The target was the ATP-binding protein of a bacterial ABC transporter.

Target sequence: MQDIVMHALCKSFGEKSVLRNVSGTLAAGCITGLMAPSGAGKTTLLRILMGLEQADSGRIDGLDGLRLSAVFQEDRLCDQLDGVSNLRLVTPSLSRAEVRNALEAVGLADCIGQPTRELSGGQRRRVAILRGLLADYDLLILDEPFKGLDRETKQLVIEDTQRRCMGKTVLLVTHDPTELDALGVTELLTGLE

Starting minibinder sequence: MLTLKEKSDKIFIKMYEIYARLYKQGKLTDKVRKLYQRYFLMWAFVGEYLTEEQLEEFKEVAR

Predicted structure:
């Protein structure tokens, strides 16, 4: 796996310039952190990385052909499916036992059989995080994944995330520097203002 | 009348049903897997909505 290198990415919507010569590197096998201020074009950059938006100019090396996974700020789950079925949407190769063990590791043993519409926000959040972590990917994007989790739950989920992300290429977007510290993140993406 | 989100959710569920069936039958190709992951990302991202045209494209690739 190569580093993913962004070269002078520009993007405007009408007269509004959203990305202006954004350059940076996602180091292969590392978690790279992004702590951009609100309105700095973070969402547009993520959309470009995921192929949901096209930059006006610039290029990205090392991204072609990569499998992508993501955890977004909203928990887009299939509400009628239980946690096991939701996780298997993106990785049917895992056995039901393997998926159940992953749910138990983040404290969801007692609600495995419930439809996700019946889960609390924090429980749904953990299902969504696991769905991202368990998918087959070359690049994982975590967009404020731990926001809204209470302290004890957040610690449990971060520990599981760290273990599953070991040696993986990950972009972590967060406004909380303690999340960077807890995940051992030493690489920061700069270039957004 | 269904919202764009409700239509998108129904479309993704249909894609999932095809994907899961192909997996169970041992017929899941890399081409189908990659397109499914792309549509999963589109479905899961805030403000993105799947369309009937995309469902038909997925069905054709998954044939």
């Amino acid at each position: 796996m190569q580093d993913i290198v962004m070269h002078a990415l520009c993007k405007s919507f009408g007269e509004k310039s959203v990305l202006r010569n954004v350059s940076g590197t996602l180091a292969a096998g590392c978690i790279t952190g992004l702590m951009a201020p609100s309105g700095a074009g973070k969402t547009t950059l993520l959309r470009i990385l995921m192929g949901l938006e096209q930059a006006d100019s610039g290029r990205i090396d090392g991204l072609d052909g990569l499998r992508l996974s993501a955890v977004f700020q909203e928990d887009r789950l299939c509400d009628q499916l239980d946690g096991v079925s939701n996780l298997r949407l993106v990785t049917p190769s895992l056995s039901r036992a393997e998926v159940r063990n992953a749910l138990e590791a983040v404290g969801l043993a007692d609600c495995i059989g419930q439809p996700t519409r019946e889960l609390s926000g924090g429980q749904r959040r953990r299902v969504a995080i696991l769905r991202g972590l368990l998918a087959d990917y070359d690049l994982l994007i975590l967009d404020e994944p731990f926001k809204g989790l209470d302290r004890e739950t957040k610690q449990l989920v971060i520990e599981d995330t760290q273990r599953r992300c070991m040696g993986k290429t990950v972009l972590l977007v967060t406004h909380d520097p303690t999340e960077l510290d807890a995940l051992g993140v030493t690489e920061l993406l700069t270039g957004l203002e | 009348m269904l919202t764009l989100k409700e239509k998108s959710d129904k479309i993704f569920i249909k894609m999932y049903e095809i994907y899961a069936r192909l997996y169970k039958q041992g017929k899941l190709t890399d081409k189908v897997r990659k397109l499914y992951q792309r549509y999963f990302l589109m479905w899961a991202f805030v403000g993105e909505y799947l369309t009937e045209e995309q469902l038909e494209e997925f069905k054709e690739v998954a044939r």

All structures and binding outcomes were predictions from modeled complexes, not measurements.

Carrying A to D at position 44, the binder was predicted to bind worse than the starting design, which remained the template, the best design so far. In the binder's second helix, A44 had rested against target F72. The aspartate kept that contact and added a salt bridge to target R131. The ion pair may not have repaid the cost of stripping water from a carboxylate beside an aromatic ring.

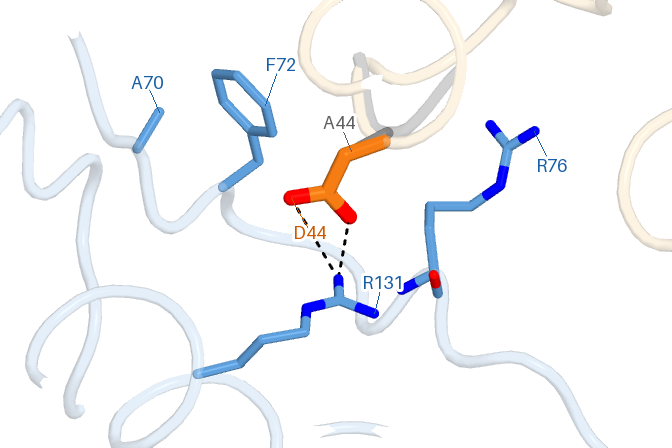
A to D at position 44, with the old side chain gray, the new one orange, and target A70, F72, R76 and R131 blue. Throughout, dashed lines are the polar contacts of just the one model drawn; the text counts only contacts that most of the models share.

The variant with K to Y at position 5 showed no predicted gain or loss. In the first helix, K5 had only grazed target R76. The tyrosine lay against that arginine, and binder D9 gained a salt bridge to it. The added contacts brought no evident advantage, and the template stood.

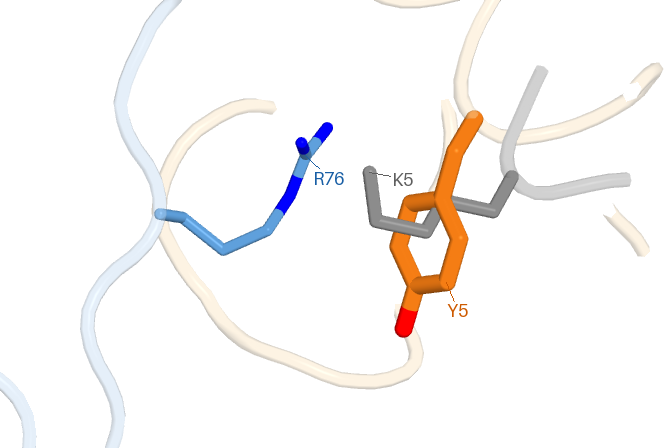
K to Y at position 5, beside target R76.

When K to E at position 5 was introduced, the modeled complex was about as tight as the template's. Where the lysine had hardly reached target R76, the glutamate leaned on it and formed a salt bridge. Water competes well for such charges, which might explain why pairing them changed so little. K5 stayed.

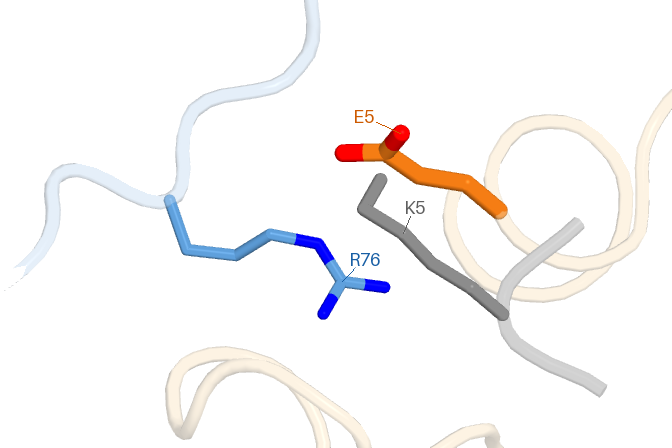
K to E at position 5, beside target R76.

If W to Y at position 43 were made, the prediction ran, binding would probably improve. In the second helix, W43 had pressed against target L77, C78 and R131, with a backbone hydrogen bond to target R76. The smaller tyrosine only brushed R76, L77 and C78, and binder A44 lost its contact with target F72. These sparser contacts did not explain the gain. The variant became the template.

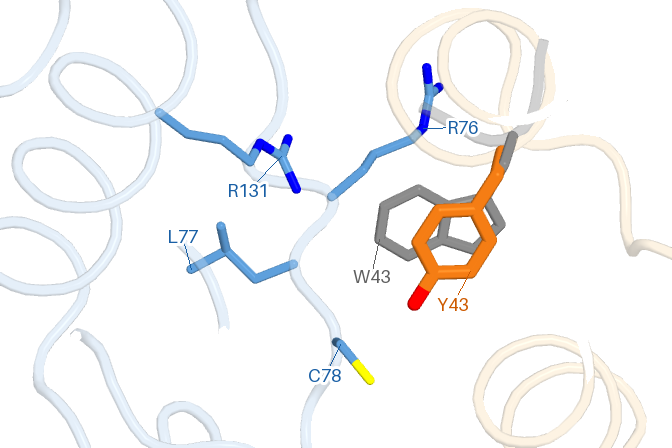
W to Y at position 43, with target R76, L77, C78 and R131.

The next step considered Y to F at position 16. Relative to the template, predicted affinity was neither raised nor lowered. Both rings reached from the first helix to target R88 and L89, suggesting that the hydroxyl mattered little. Binder Y43, A44 and F45 picked up contacts with target C78, F72 and T43, respectively, to no net effect. The mutation was set aside.

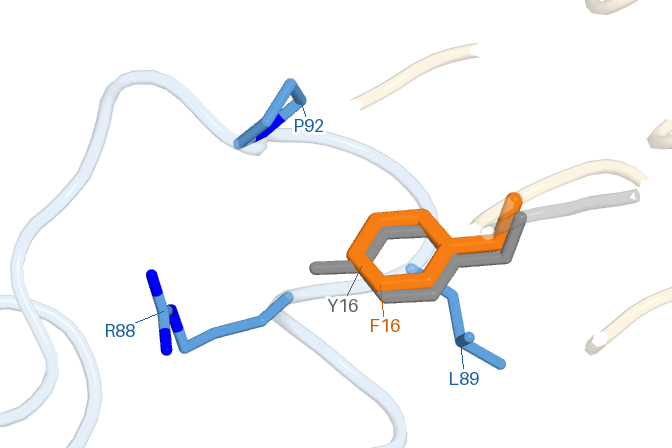
Y to F at position 16, with target R88, L89 and P92.

With M to I at position 42 and F to E at position 45, the computed verdict was improvement, and both second-helix mutations entered the template. M42 had skimmed target L52, whereas the branched isoleucine settled against it. F45 had lain against target L46, R47, M50 and F72. The glutamate gave up L46 and M50, kept the others and a backbone hydrogen bond to target R76, and formed a salt bridge with R47. Binder A44 also regained target F72. Either the charge pairing or the closer nonpolar fit could have helped, but the step did not separate them.

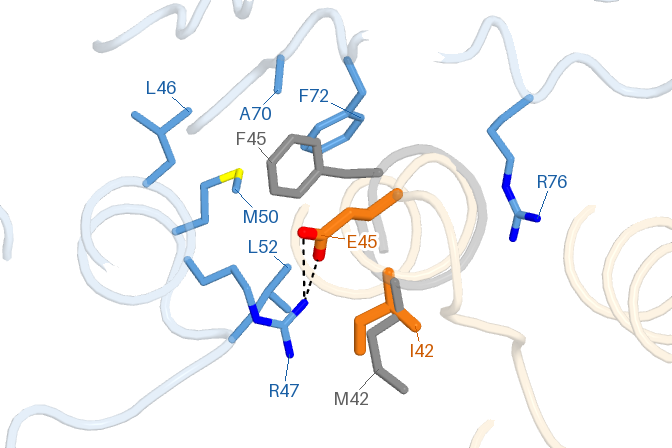
F to E at position 45 and M to I at position 42, with target residues including R47, L52 and F72.

Carrying V to G at position 46, the binder improved on the template in predicted binding, and the glycine was kept. In the loop after the second helix, V46 had contacted target E74. G46 instead made a backbone hydrogen bond to target R76, while binder Y43, E45 and E48 lost theirs to that residue. Y43 gained a hydrogen bond to the backbone of target L77, and binder L41 and E45 reached target L52. Glycine allows backbone angles that valine resists, so the loop may have found a more comfortable fit.

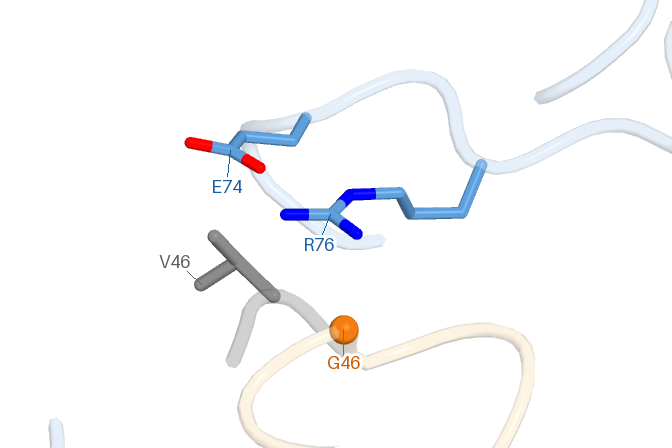
V to G at position 46, with target E74 and R76.

The variant with F to L at position 40 came out level with the template in the prediction and was not adopted. In the second helix, F40 had touched target V90 and R131. Leucine held only V90, while binder L41 gained target S69. A smaller hydrophobic side chain seemed sufficient here.

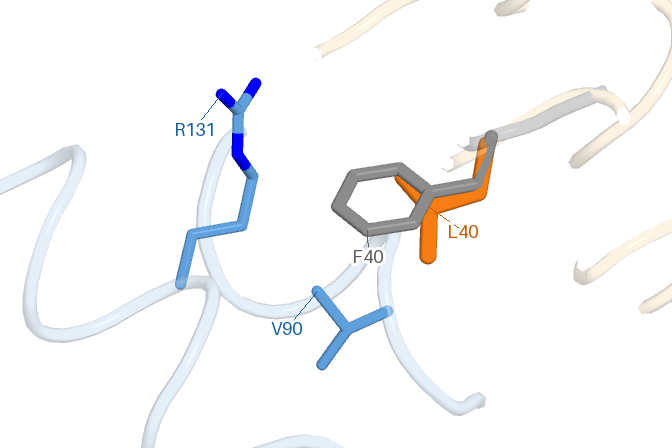
F to L at position 40, with target V90 and R131.

When Y to F at position 16 was introduced into the updated template, the complex was predicted to be no tighter or weaker. Phenylalanine met target R88 and L89 just as tyrosine had, this time with no contact changes elsewhere. The hydroxyl again looked dispensable, and the template was left alone.

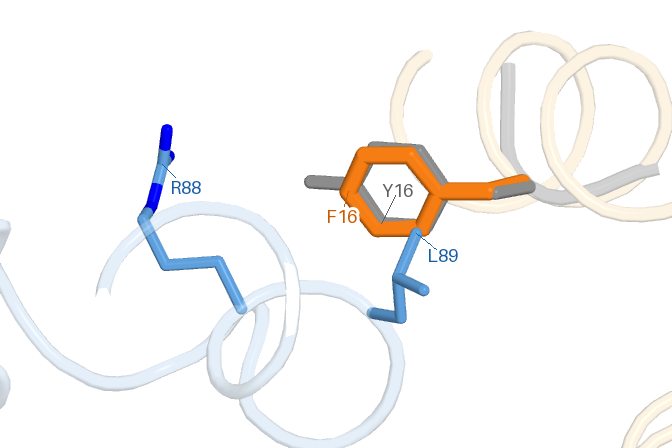
Y to F at position 16, with target R88 and L89.

If F to W at position 12 and L to Q at position 41 were made, binding would be expected to suffer, so neither was kept. In the first helix, tryptophan met target L89 as phenylalanine had. In the second, L41 had nestled among target M50, L52 and L68, and glutamine lost L68. A polar amide probably suited that greasy patch poorly, although the bulkier tryptophan could also have been responsible.

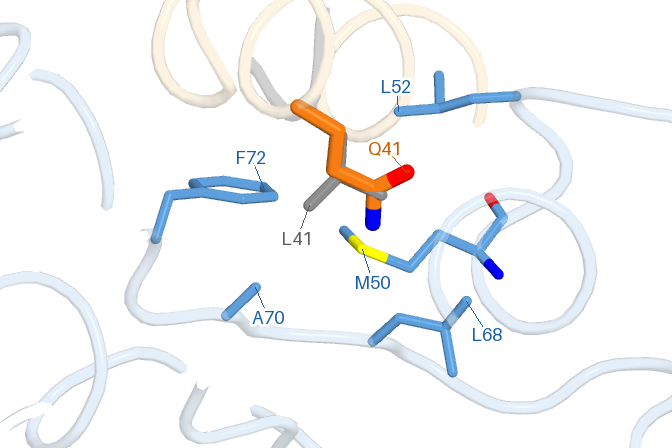
L to Q at position 41, with target residues including M50, L52 and L68.

The next step considered Y to G at position 16 with Q to E at position 37. Predicted affinity rose, and both joined the template. Losing the ring at 16 removed its packing against target R88 and L89, leaving a faint touch on L89. Nearby, binder F12, I13 and A20 gained contacts with target V90, Q80 and P92, respectively, perhaps because the first helix could sit closer. In the second helix, E37 preserved the glutamine's contacts with target R67 and L68 and its hydrogen bond to the L68 backbone, while binder L41 lost target L52. A negative charge near R67 may have helped, but neither mutation was tested alone.

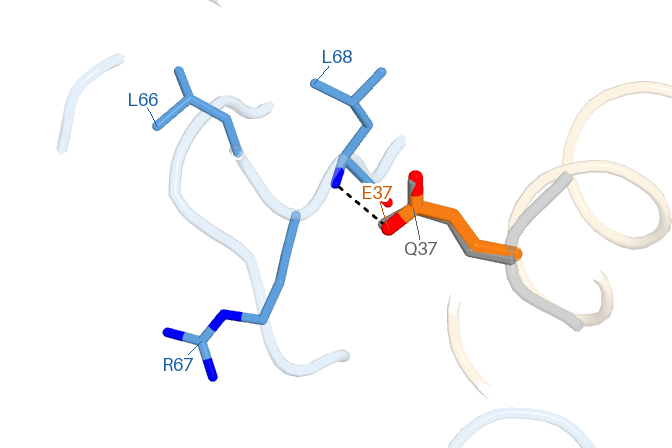
Q to E at position 37, with target L66, R67 and L68.

With Y to V at position 23, the computed verdict was no change, and Y23 stayed. This first-helix tyrosine had covered target P92 and S93, while the shorter valine reached only P92. Binder E37 gained a salt bridge to target R67 but lost its packing and hydrogen bond with target L68. The gains and losses may have roughly cancelled.

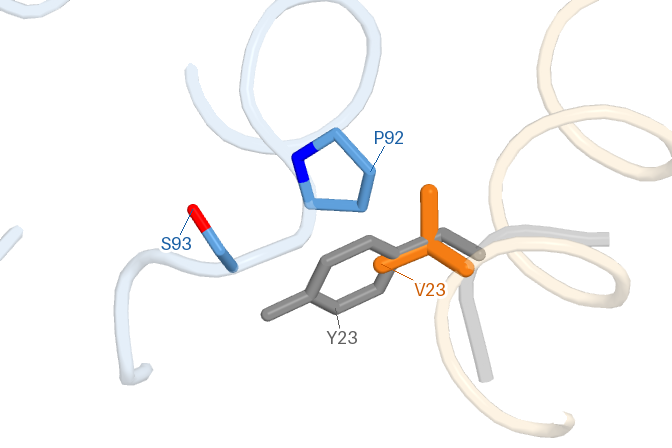
Y to V at position 23, with target P92 and S93.

Carrying D to K at position 9, the binder was predicted to bind far worse than the template, and the mutation was discarded. In the first helix, D9 had sat against target C78 and hydrogen bonded to the backbone of target D79, despite the nearby like charge. Lysine replaced these interactions with a salt bridge to D79. Meanwhile binder K5 lost its own bridge to D79, its contact with target R76 and its hydrogen bond to the backbone of target L77. The new charge pair apparently came at the expense of a more valuable network.

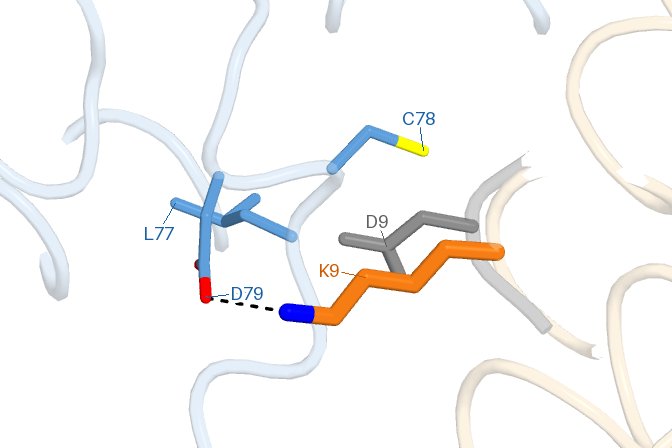
D to K at position 9, with target L77, C78 and D79.

The variant with K to L at position 34 and F to H at position 40 was dropped, its predicted binding being weaker. Both sites lay in the second helix. K34 had grazed target G65, and leucine made similarly faint contact with G65 and L66. Histidine kept the phenylalanine's contacts with target V90 and R131, but binder I13 and A20 lost target Q80 and P92, respectively. A more polar ring may have suited V90 less well, though its effect was not isolated.

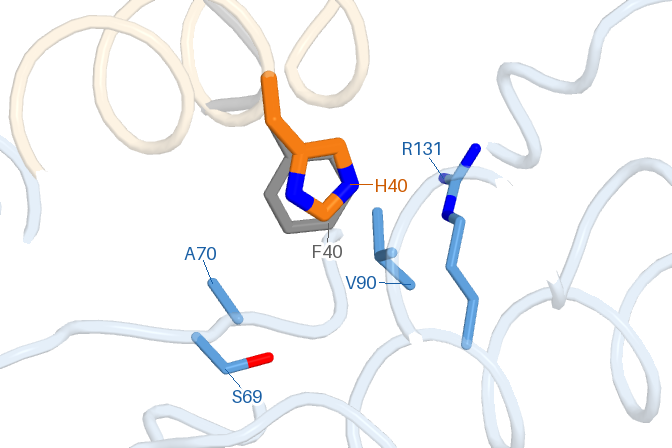
F to H at position 40, with target S69, A70, V90 and R131.

When E to N at position 17 and K to V at position 34 were introduced, the modeled complex held about as well as the template, which was retained. E17, in the first helix, had only skirted target L89, as K34 had target G65, and neither replacement made a lasting contact. Binder F12, A20 and Y43 lost their packing against target V90, P92 and L77, respectively, without evident cost. Both mutated sites appeared peripheral.

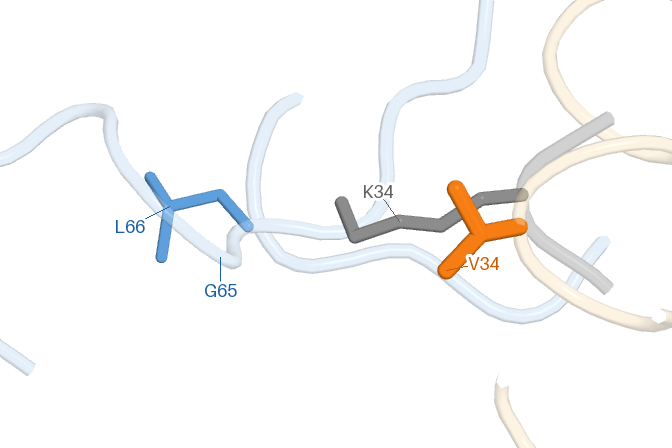
K to V at position 34, with target G65 and L66.

If K to L at position 10 were made, binding would be expected to stay much the same, so it was not taken up. Either side chain at this first-helix site scarcely reached target Q80. Binder K5 and K24 came near the like charges of target R76 and R88, respectively, and binder F12 and A20 again slipped off target V90 and P92. Those shifts seemed to matter little overall.

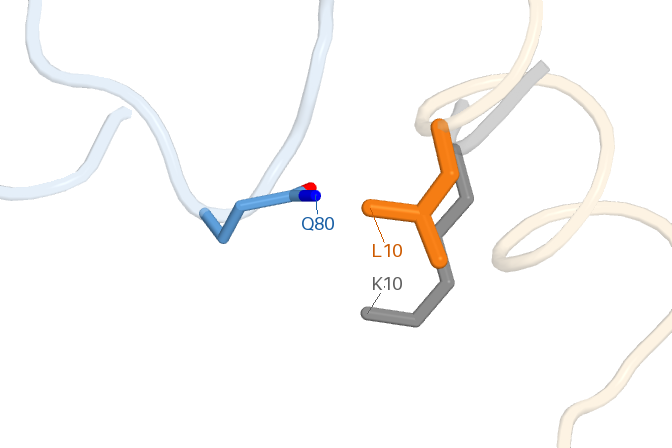
K to L at position 10, beside target Q80.

The best design carried Y to G at position 16, Q to E at position 37, M to I at position 42, W to Y at position 43, F to E at position 45 and V to G at position 46. It was predicted to bind far better than the starting design, and its interface was modeled with confidence.

Final sequence: MLTLKEKSDKIFIKMGEIYARLYKQGKLTDKVRKLYERYFLIYAEGGEYLTEEQLEEFKEVAR

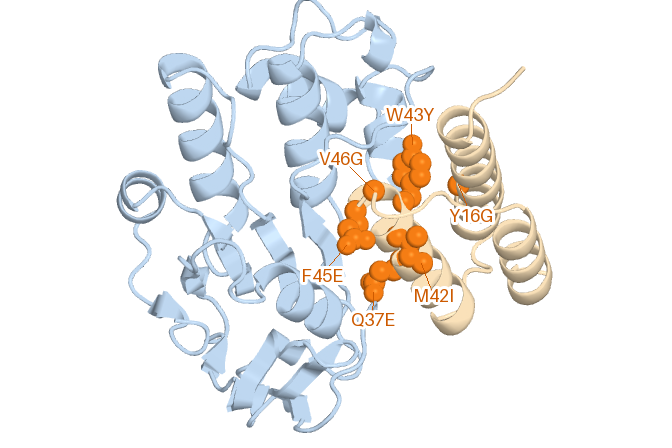
The whole final complex, with the target pale blue, the binder pale orange and the side chains that differ from the start as orange spheres.

Against this target, the predictions favored a nonpolar center edged with specific polar contacts. On the binder's second helix, that meant F or L at 40 against target V90, L41 against target M50 and L68, I42 against target L52, and a small, uncharged A44 against target F72. Tyrosine was preferred to tryptophan at 43, where it ended up hydrogen bonded to the backbone of target L77 and C78, and glycine was preferred to valine at 46, beside target R76. Glutamates at 37 and 45 faced target R67 and R47, though these, like binder G16 and I42, were favored only as parts of paired mutations.

On the first helix, the favored design used K5 and D9 to hold the target stretch from R76 to D79. Hydrophobic F12 met target L89 and V90, I13 met target C78, Q80 and L81, and binder Y19, A20 and Y23 gathered at target P92. The predictions argued most strongly against lysine at 9, also against aspartate at 44, and more tentatively against polar replacements at 40 and 41. They gave no reward for a new salt bridge in itself, least of all where it displaced hydrogen bonds to the target's backbone around D79.